The target is a DUF4156 domain-containing protein from Alphaproteobacteria.

Target sequence: MSKPPMRPLRSLARAALVVLALSLGGCSRDYFFEGNEYSNPMTVNRIKDLYRARDTCLAKNAVASDTSNSDVASIARAVALSCGAETDRLITATNVDRDPKVTLAIRNDTDQRATLYVMRAQR

Starting nanobody, numbered sequentially along the chain: QLQLVESGGGLVQAGGSMRLSCAASGTSLILLVGWHRQAPGKQRELVAKIIQGKTDYDDSVKGRFTISRDNTKNTVYLQMNSLKVEDTAVYYCAALDRLNLDKTYWGQGTQVTVSS

Structure prediction before any mutation:
């Protein structure tokens, strides 16, 4: 007698994958996100969204940049300056103490990201 | 890469005090730091956290533990007072870097043992 009822194969495999995915979906605990406002994902996620907005601006301006300038560093600096509003919002949100070392670090990171986007756009 | 090094653990008598330190090194500045602990046979739990000068504590340690930060030394402290035997655990610091919020950095842990 054949056992074509190995159709449960598809059904069981899919059910097993769904169950395993559901069982494993909570394996990674982010201990910073449990509890009150300071661990609240909304606070960290807002800062992540501001980084994404800065990076979206950098990528867009890197593609739109006029490459008559031969120097990647000069183009990247101009791209970073074009996204000053986005970078300033990011700094304001993540640097509430107005620590100049933090401001400088974020501006340096912005220049580095701009350089990467300019190099990608020129490929 | 952000690297975290805990120090200050050891043996202490119940009712005593101890201060843990978490020194951050590398290229970046810490946005959020949490102290976690794991007792034998238990899950790791958040004990205290600090983000942008604002603090929060697990109910089991409120009034006894104080988290603080020295931005000039890029170091976070956990002052533990009125220690109880149930505070015995490996204590880990964890941090989010302002420049890489998608990754949680963990120290190697420091043992705190509270004897009765």
């Amino acid at each position: 007698m054949s056992k074509p009822p190995m159709r449960p194969l598809r059904s069981l495999a899919r059910a097993a994958l769904v169950v395993l995915a559901l069982s494993l979906g909570g394996c990674s605990r982010d201990y910073f996100f449990e509890g009150n406002e300071y661990s609240n994902p909304m606070t960290v996620n807002r800062i992540k969204d501001l980084y994404r907005a800065r990076d979206t601006c950098l990528a867009k301006n890197a593609v739109a940049s006029d490459t008559s300038n031969s120097d990647v560093a000069s183009i990247a600096r101009a791209v970073a300056l074009s996204c000053g509003a986005e970078t300033d919002r990011l700094i304001t949100a993540t640097n509430v103490d107005r620590d100049p070392k933090v401001t400088l670090a974020i501006r340096n990171d912005t220049d580095q990201r701009a350089t990467l986007y300019v190099m990608r756009a020129q490929r | 890469q952000l690297q975290l090094v805990e120090s200050g653990g050891g043996l202490v008598q119940a009712g005593g005090s101890m201060r843990l330190s978490c020194a951050a090194s590398g290229t970046s500045l810490i946005l959020l730091v949490g102290w976690h602990r794991q007792a034998p046979g238990k899950q790791r739990e958040l004990v205290a956290k600090i983000i942008q000068g604002k603090t929060d504590y697990d109910d089991s340690v409120k009034g006894r533990f104080t988290i603080s930060r020295d931005n000039t030394k890029n170091t976070v402290y956990l002052q533990m007072n009125s220690l109880k035997v149930e505070d015995t655990a490996v204590y880990y610091c964890a941090a989010l870097d302002r420049l890489n919020l998608d990754k949680t950095y963990w120290g190697q842990g420091t043992q705190v043992t509270v004897s009765s």

All structures and binding outcomes here are computed predictions, and none has been tested by experiment.

## Round 1: A94L

With A94L, the predicted association with the target seems to deteriorate sharply. A94, at the base of CDR3, has no persistent contact with the target, yet the leucine variant cannot be placed reliably. No lost contact explains this, though a bulkier side chain may disturb the footing of the loop.

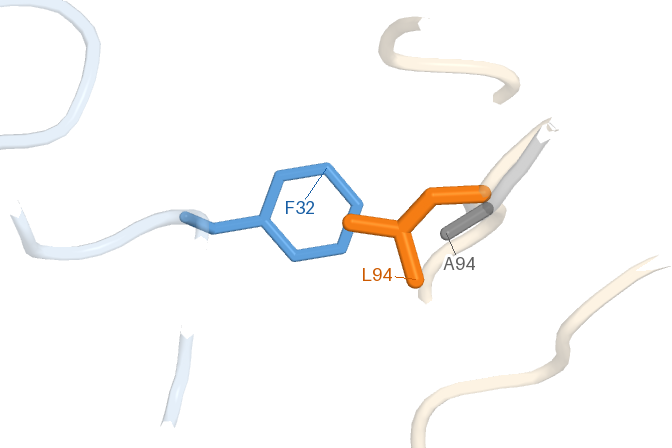
A94L overlaid on the earlier pose, with the old side chain gray, the new one orange and target F32 blue. In every panel, a dashed line is a polar contact in that particular model; the text goes by what most predictions agree on, which may be fewer bonds.

## Round 2: K49A

The prediction flags K49A as a possible affinity gain. The CDR2 lysine hydrogen-bonds to target S39, whereas alanine only grazes target F32. The binder shifts, and its L99 gains packing against target A105. Removing the long, positive side chain may allow a fit worth more than the hydrogen bond. This variant becomes the current lead.

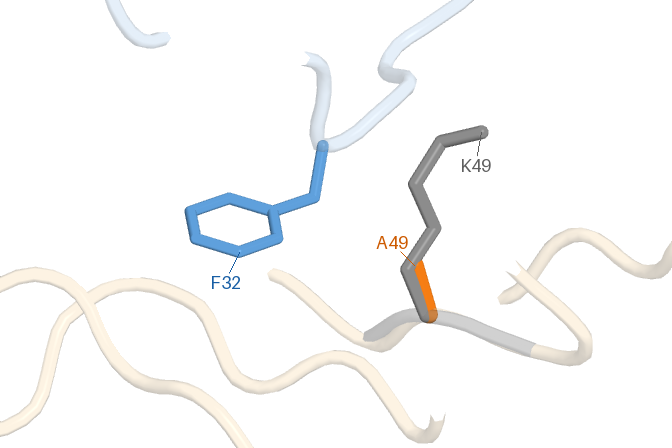
K49A beside target F32, with the old binder overlaid on the new pose.

## Round 3: D56G

Relative to the current lead, D56G is predicted to bind worse. D56 in CDR2 rests against target Y31, while glycine only brushes target Y31 and F32 in a shifted pose. Lost packing or a looser backbone could account for the cost in this background, and the aspartate stays.

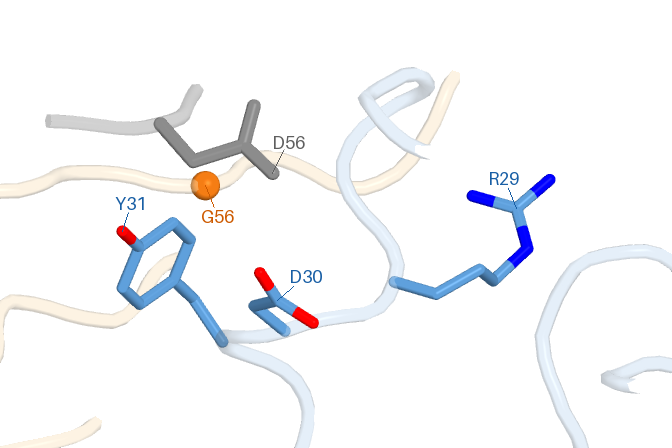
D56G with target R29, D30 and Y31.

## Round 4: G34W/L96M/L101Y

With G34W/L96M/L101Y, the modelled association seems to weaken. In CDR1, tryptophan reaches target F33 and V44, where glycine had no lasting contact. In CDR3, position 96 trades target V44 for I47, K48 and Y51. Position 101 leaves target I47 and K48 to lie against Y51, R52 and D55, hydrogen-bonding to the last.

The binder sits in a different pose, so these contacts come with a rearranged interface, apparently a less favorable one. No single substitution can be blamed, and none is kept.

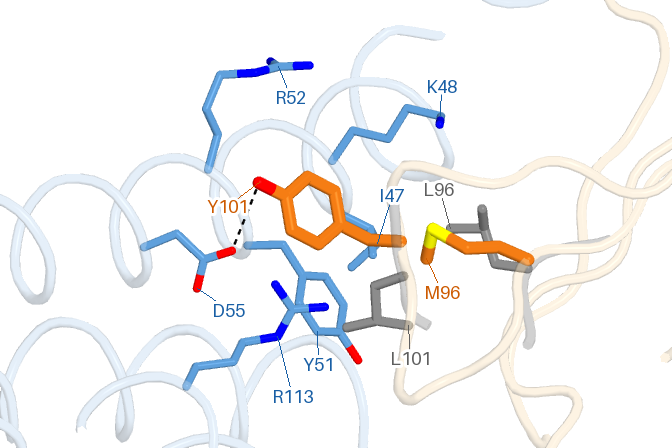
L101Y and L96M with target I47, K48, Y51, R52 and D55, the old binder overlaid on the new pose.

## Round 5: L101D

L101D raises a flag for a large loss of predicted affinity. The binder's L101 lies against I47 and K48 on a target helix, and with aspartate there is no dependable pose. A nearby lysine might seem to invite an acid, but the leucine probably uses the hydrocarbon stem of that lysine, along with the isoleucine, as a nonpolar surface. A short, charged side chain would cover it poorly.

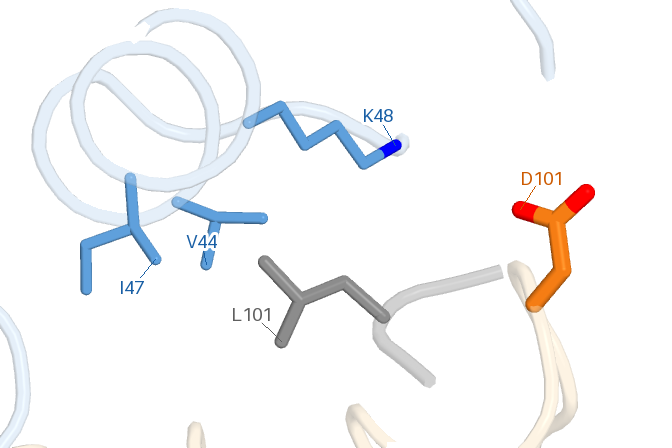
L101D overlaid on the earlier pose, with target V44, I47 and K48.

## Round 6: D58E

Compared with the current lead, D58E is expected to bind about the same. Neither acid at this CDR2 position holds a contact with the target, which fits the indifference to an extra methylene. Elsewhere, binder H36 picks up packing against target F33 without evident benefit. The substitution is not retained.

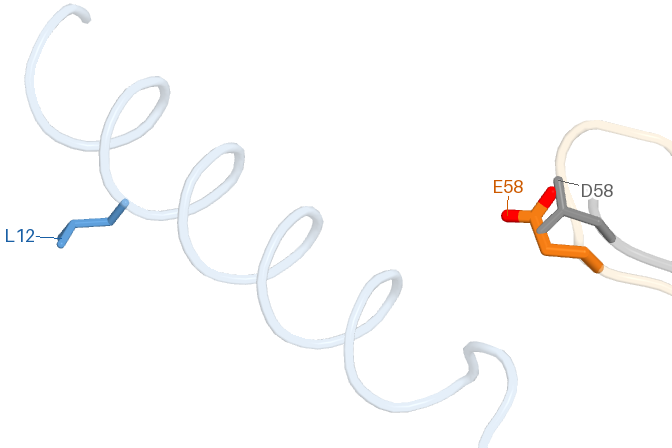
D58E with target L12.

## Round 7: L29Y

With L29Y, the predicted association seems to hold. L29 in CDR1 touches target V102, and the larger tyrosine spreads across target K101, V102 and A105. The pose shifts, however, and binder L46 loses its contact with target F33. The gain and loss may cancel, and the current lead keeps its leucine.

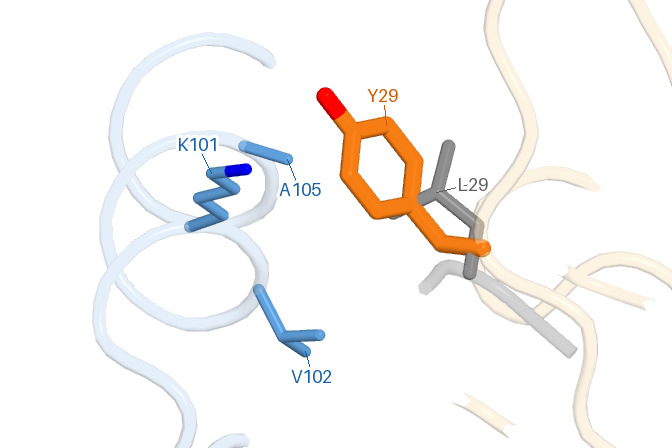
L29Y with target K101, V102 and A105.

## Round 8: Q52W/R98S/L99V

The prediction flags Q52W/R98S/L99V for a possible severe loss of affinity. In the current lead, Q52 hydrogen-bonds to the backbone of target A93 and leans on V96. Binder R98 bonds through its backbone to target Y51, bonds to the backbone of target T94 and lies against V102. Binder L99 covers target A105 and I106.

The variant has no convincing placement. It removes a polar amide from CDR2 and shortens two CDR3 side chains, and any of these changes could be responsible.

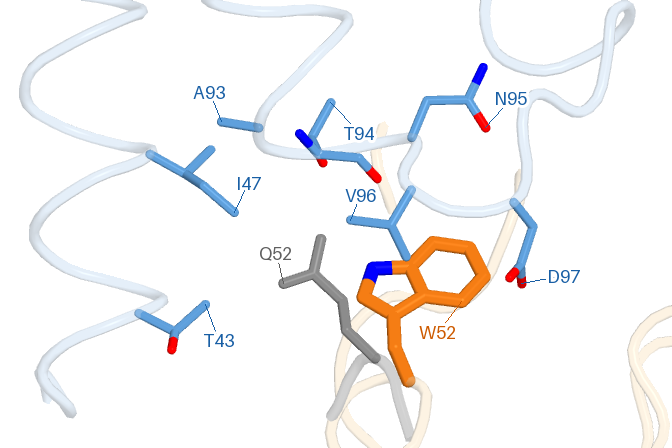
Q52W overlaid on the earlier pose, with target A93, T94 and V96 among its neighbors.

## Round 9: L31V

Relative to the current lead, L31V is predicted to bind far worse. L31 in CDR1 sits against target I47, and the valine variant finds no reliable pose. Valine is still hydrophobic, but it is shorter and branches closer to the backbone. This site therefore seems to depend on the reach or shape of leucine as well as its greasiness.

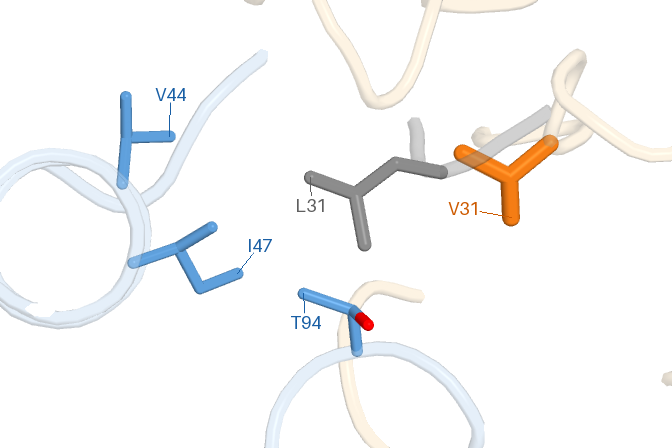
L31V with target V44, I47 and T94.

## Round 10: L31V/A94V/R98W

With L31V/A94V/R98W, the computed association seems to fall off steeply. The substitutions shorten the leucine that meets target I47, enlarge the noncontacting A94, and replace the arginine that engages target Y51, T94 and V102. No trustworthy pose results. Since L31V is so damaging alone, this says little about the other two.

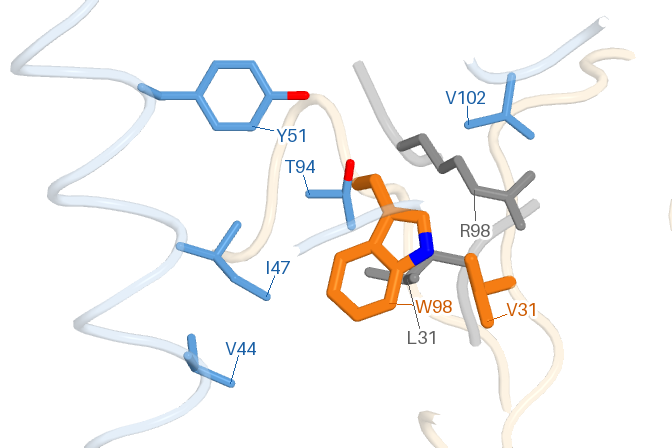
R98W and L31V with target V44, I47, Y51, T94 and V102.

## Round 11: L32K

L32K registers as probably neutral for predicted affinity. L32 in CDR1 packs against target F32, whereas lysine only skims target F32, E37 and S39 as the pose shifts. The leucine's contact appears dispensable, and the lysine forms no salt bridge with the nearby glutamate. The current lead is unchanged.

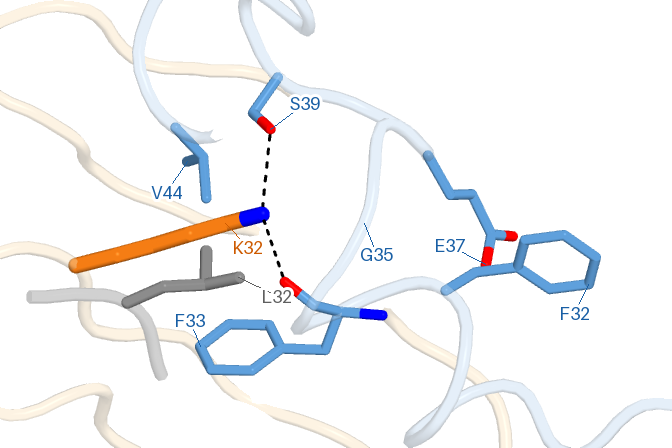
L32K with target F32, E37, S39 and neighboring residues.

## Round 12: S28V/A94S/A95S

Against the current lead, S28V/A94S/A95S is expected to bind worse. None of these positions, one in CDR1 and two in CDR3, keeps a contact with the target before or after. The binder nevertheless shifts, its R69 gaining a salt bridge to target D97 and its L46 leaving target F33. The cost is presumably indirect, perhaps from polar groups at the base of CDR3, but the contacts do not settle it.

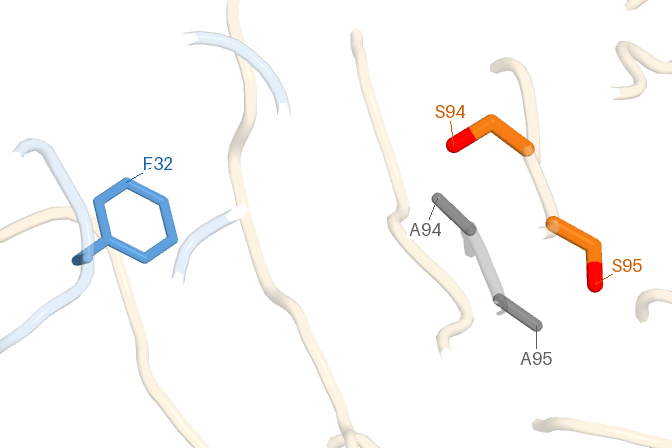
A94S and A95S with target F32.

## Round 13: L96Y

With L96Y, the modelled association seems to deteriorate badly. L96 in CDR3 nestles against target V44, and the tyrosine variant cannot be positioned with confidence. The likely reading is that a space suited to leucine does not accommodate a long, rigid ring with a polar tip.

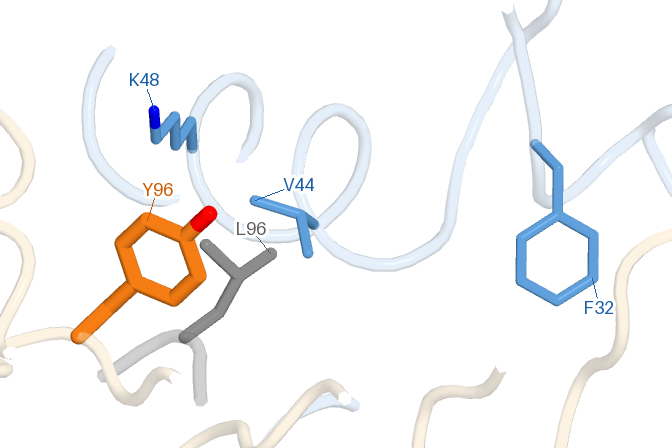
L96Y with target F32, V44 and K48.

## Round 14: Q52W/L101E

Q52W/L101E is flagged for a large drop in predicted affinity. It replaces both the glutamine that bonds to the backbone of target A93 and the leucine that covers target I47 and K48, leaving no credible pose. The glutamate echoes L101D and may be enough to explain the result, so the effect of tryptophan remains unresolved.

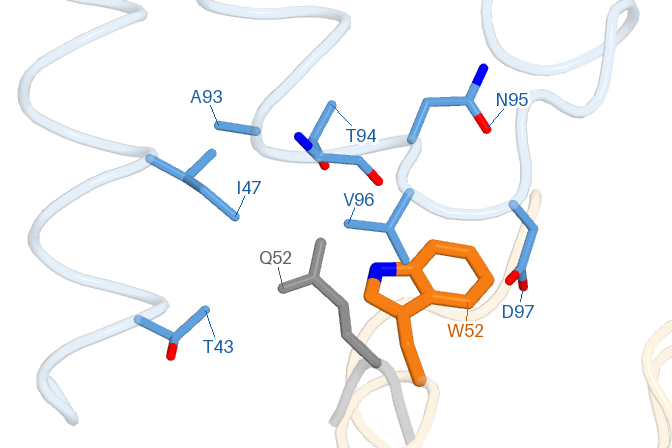
Q52W overlaid on the earlier pose, with target T43, I47 and A93 through D97.

## Round 15: L29R/Q52M/T104L

Relative to the current lead, L29R/Q52M/T104L is predicted to bind much worse. Arginine brings a charge to the position that meets target V102, and methionine cannot reproduce the glutamine's hydrogen bond to target A93. T104 in CDR3 has no regular contact to lose. The first two are the more natural suspects, but the variant has no reliable pose and the effects cannot be separated.

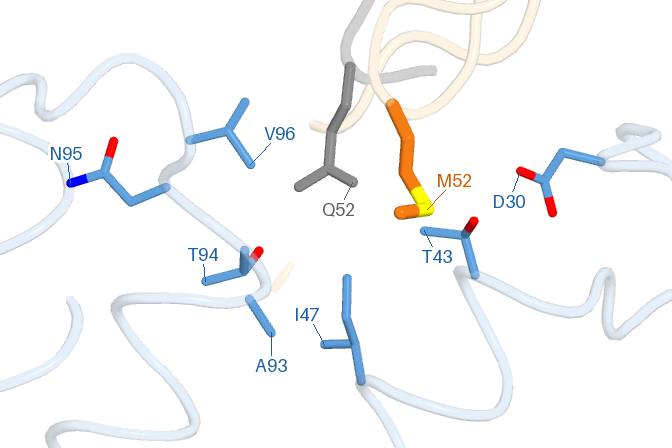
Q52M overlaid on the earlier pose, near target A93, T94 and V96.

## Round 16: A49E/D56G/R98V

With A49E/D56G/R98V, the predicted association seems to improve. As the pose shifts, E49 comes to rest against target S39, where alanine only grazed target F32. Position 56 gives up target Y31 and lightly brushes Y38. V98 keeps the backbone hydrogen bond to target Y51 and packs against T94, while the arginine's bond to T94 and its contact with target V102 disappear.

The arginine side chain is thus dispensable here, plausibly because the bond to Y51 needs only the main chain. D56G is unfavorable alone, so its partners either outweigh it or change its effect. All three pass into the current lead.

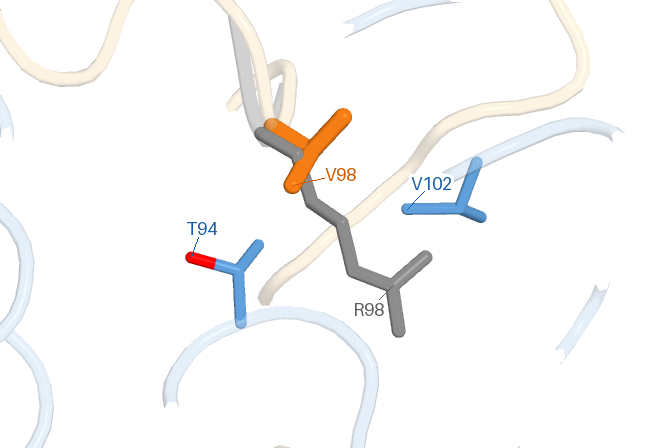
R98V with target T94 and V102.

## Round 17: E49L/D58V/L96W

The prediction flags E49L/D58V/L96W as a possible major affinity loss. In the current lead, E49 meets target S39, L96 meets target V44, and D58 has no stable partner. The variant cannot be placed reliably. Crowding by tryptophan at 96 would agree with L96Y, although replacing the two acids may also contribute.

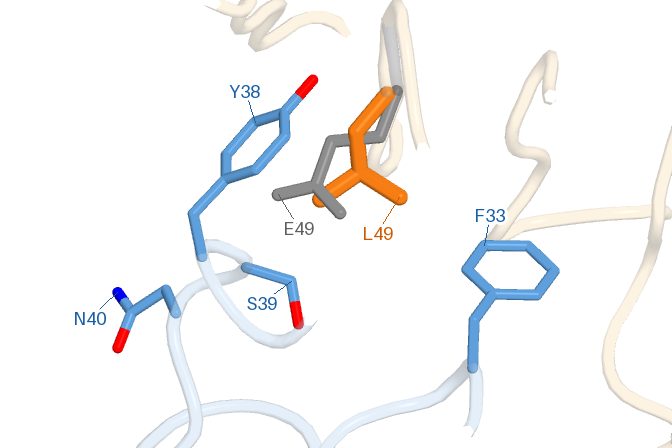
E49L overlaid on the earlier pose, with target F33, Y38, S39 and N40.

## Round 18: L32Y/T104Y

Compared with the current lead, L32Y/T104Y is expected to bind better. By this stage neither L32 in CDR1 nor T104 in CDR3 has a persistent contact, and both tyrosines pack against target Y38. The pose shifts, and binder L101 also reaches target V44. The broad rings probably help by engaging an aromatic loop residue that the smaller side chains missed, though their separate contributions are unknown. Both are carried forward.

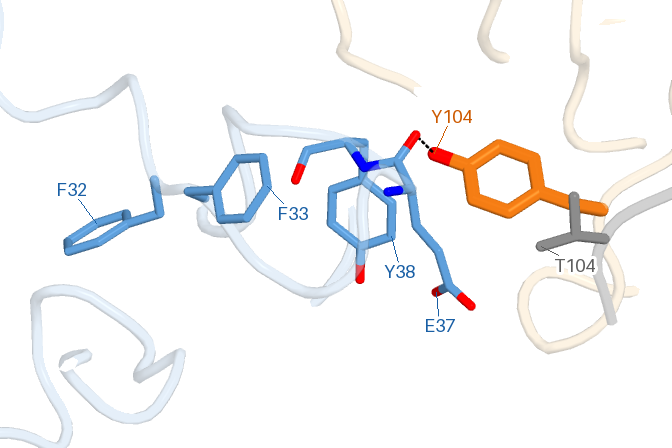
T104Y with target F32, F33, E37 and Y38.

## Round 19: D58Y/L99E

With D58Y/L99E, the computed association seems to weaken greatly. Position 58 has no lasting contact as either residue. Binder L99 lies across target A105, I106 and D109, whereas glutamate scarcely reaches D109, and the binder adopts a different pose. L99E is the likelier cause, though not tested alone, because it removes nonpolar packing and brings one acid toward another. Neither substitution is kept.

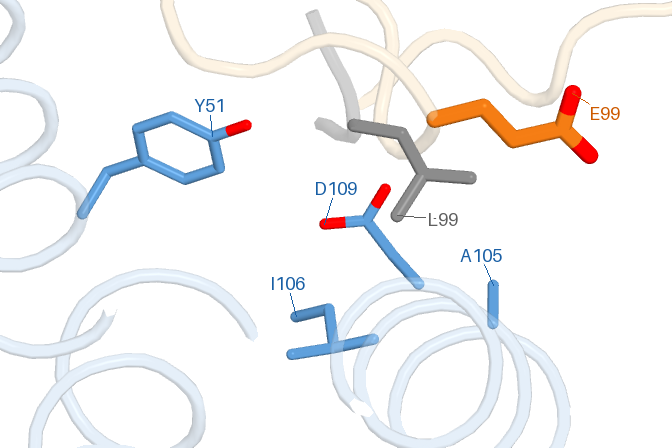
L99E with target Y51, A105, I106 and D109.

## What this target wants

The best design comes from round 18 and carries L32Y/K49E/D56G/R98V/T104Y relative to the start. It is predicted to bind far better than the starting nanobody, with moderate confidence in the modelled interface.

Final sequence: QLQLVESGGGLVQAGGSMRLSCAASGTSLILYVGWHRQAPGKQRELVAEIIQGKTGYDDSVKGRFTISRDNTKNTVYLQMNSLKVEDTAVYYCAALDVLNLDKYYWGQGTQVTVSS

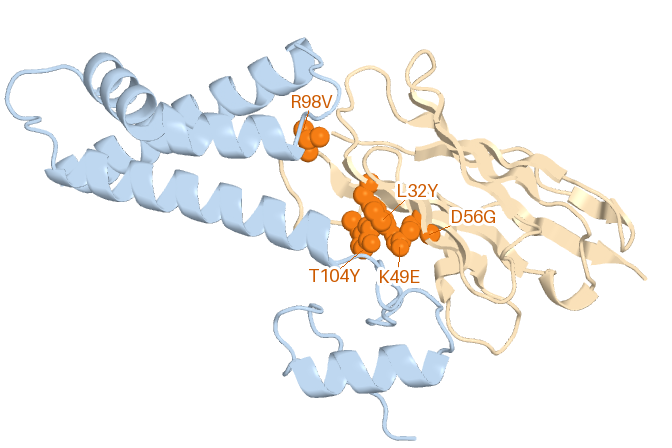
The final complex, with the target pale blue, the binder pale orange and the side chains that differ from the start shown as orange spheres.

The predictions favor a set of leucines against the target's helices. Binder L31 meets target I47, L96 meets V44, L101 covers V44, I47 and K48, and L99 covers A105, I106 and D109. Single substitutions argue strongly against valine at 31, tyrosine at 96 and aspartate at 101. Binder position 29, against target K101 and V102, is more forgiving and accepts leucine or tyrosine.

Around this patch, the favored design makes polar contacts, many of them to the target's main chain. Binder Q52 bonds to the backbone of target A93 and T94, and every variant replacing it fares far worse, though always with other substitutions present. Binder E49 bonds to target S39 and to the backbone of S39 and N40, and even alanine is preferred to the original lysine there. Binder D102, never varied, forms a salt bridge with target K48. Valine suffices at binder position 98, keeping the backbone bond to target Y51, and the tyrosine pair at 32 and 104 is favored against target Y38.

The predictions also discourage acids at binder positions 99 and 101 and large rings at 96, and they favor leaving alanine at 94 even though it makes no steady contact. Overall, they reward keeping the leucine patch intact and building contacts around it, particularly with the target loop from Y38 to N40.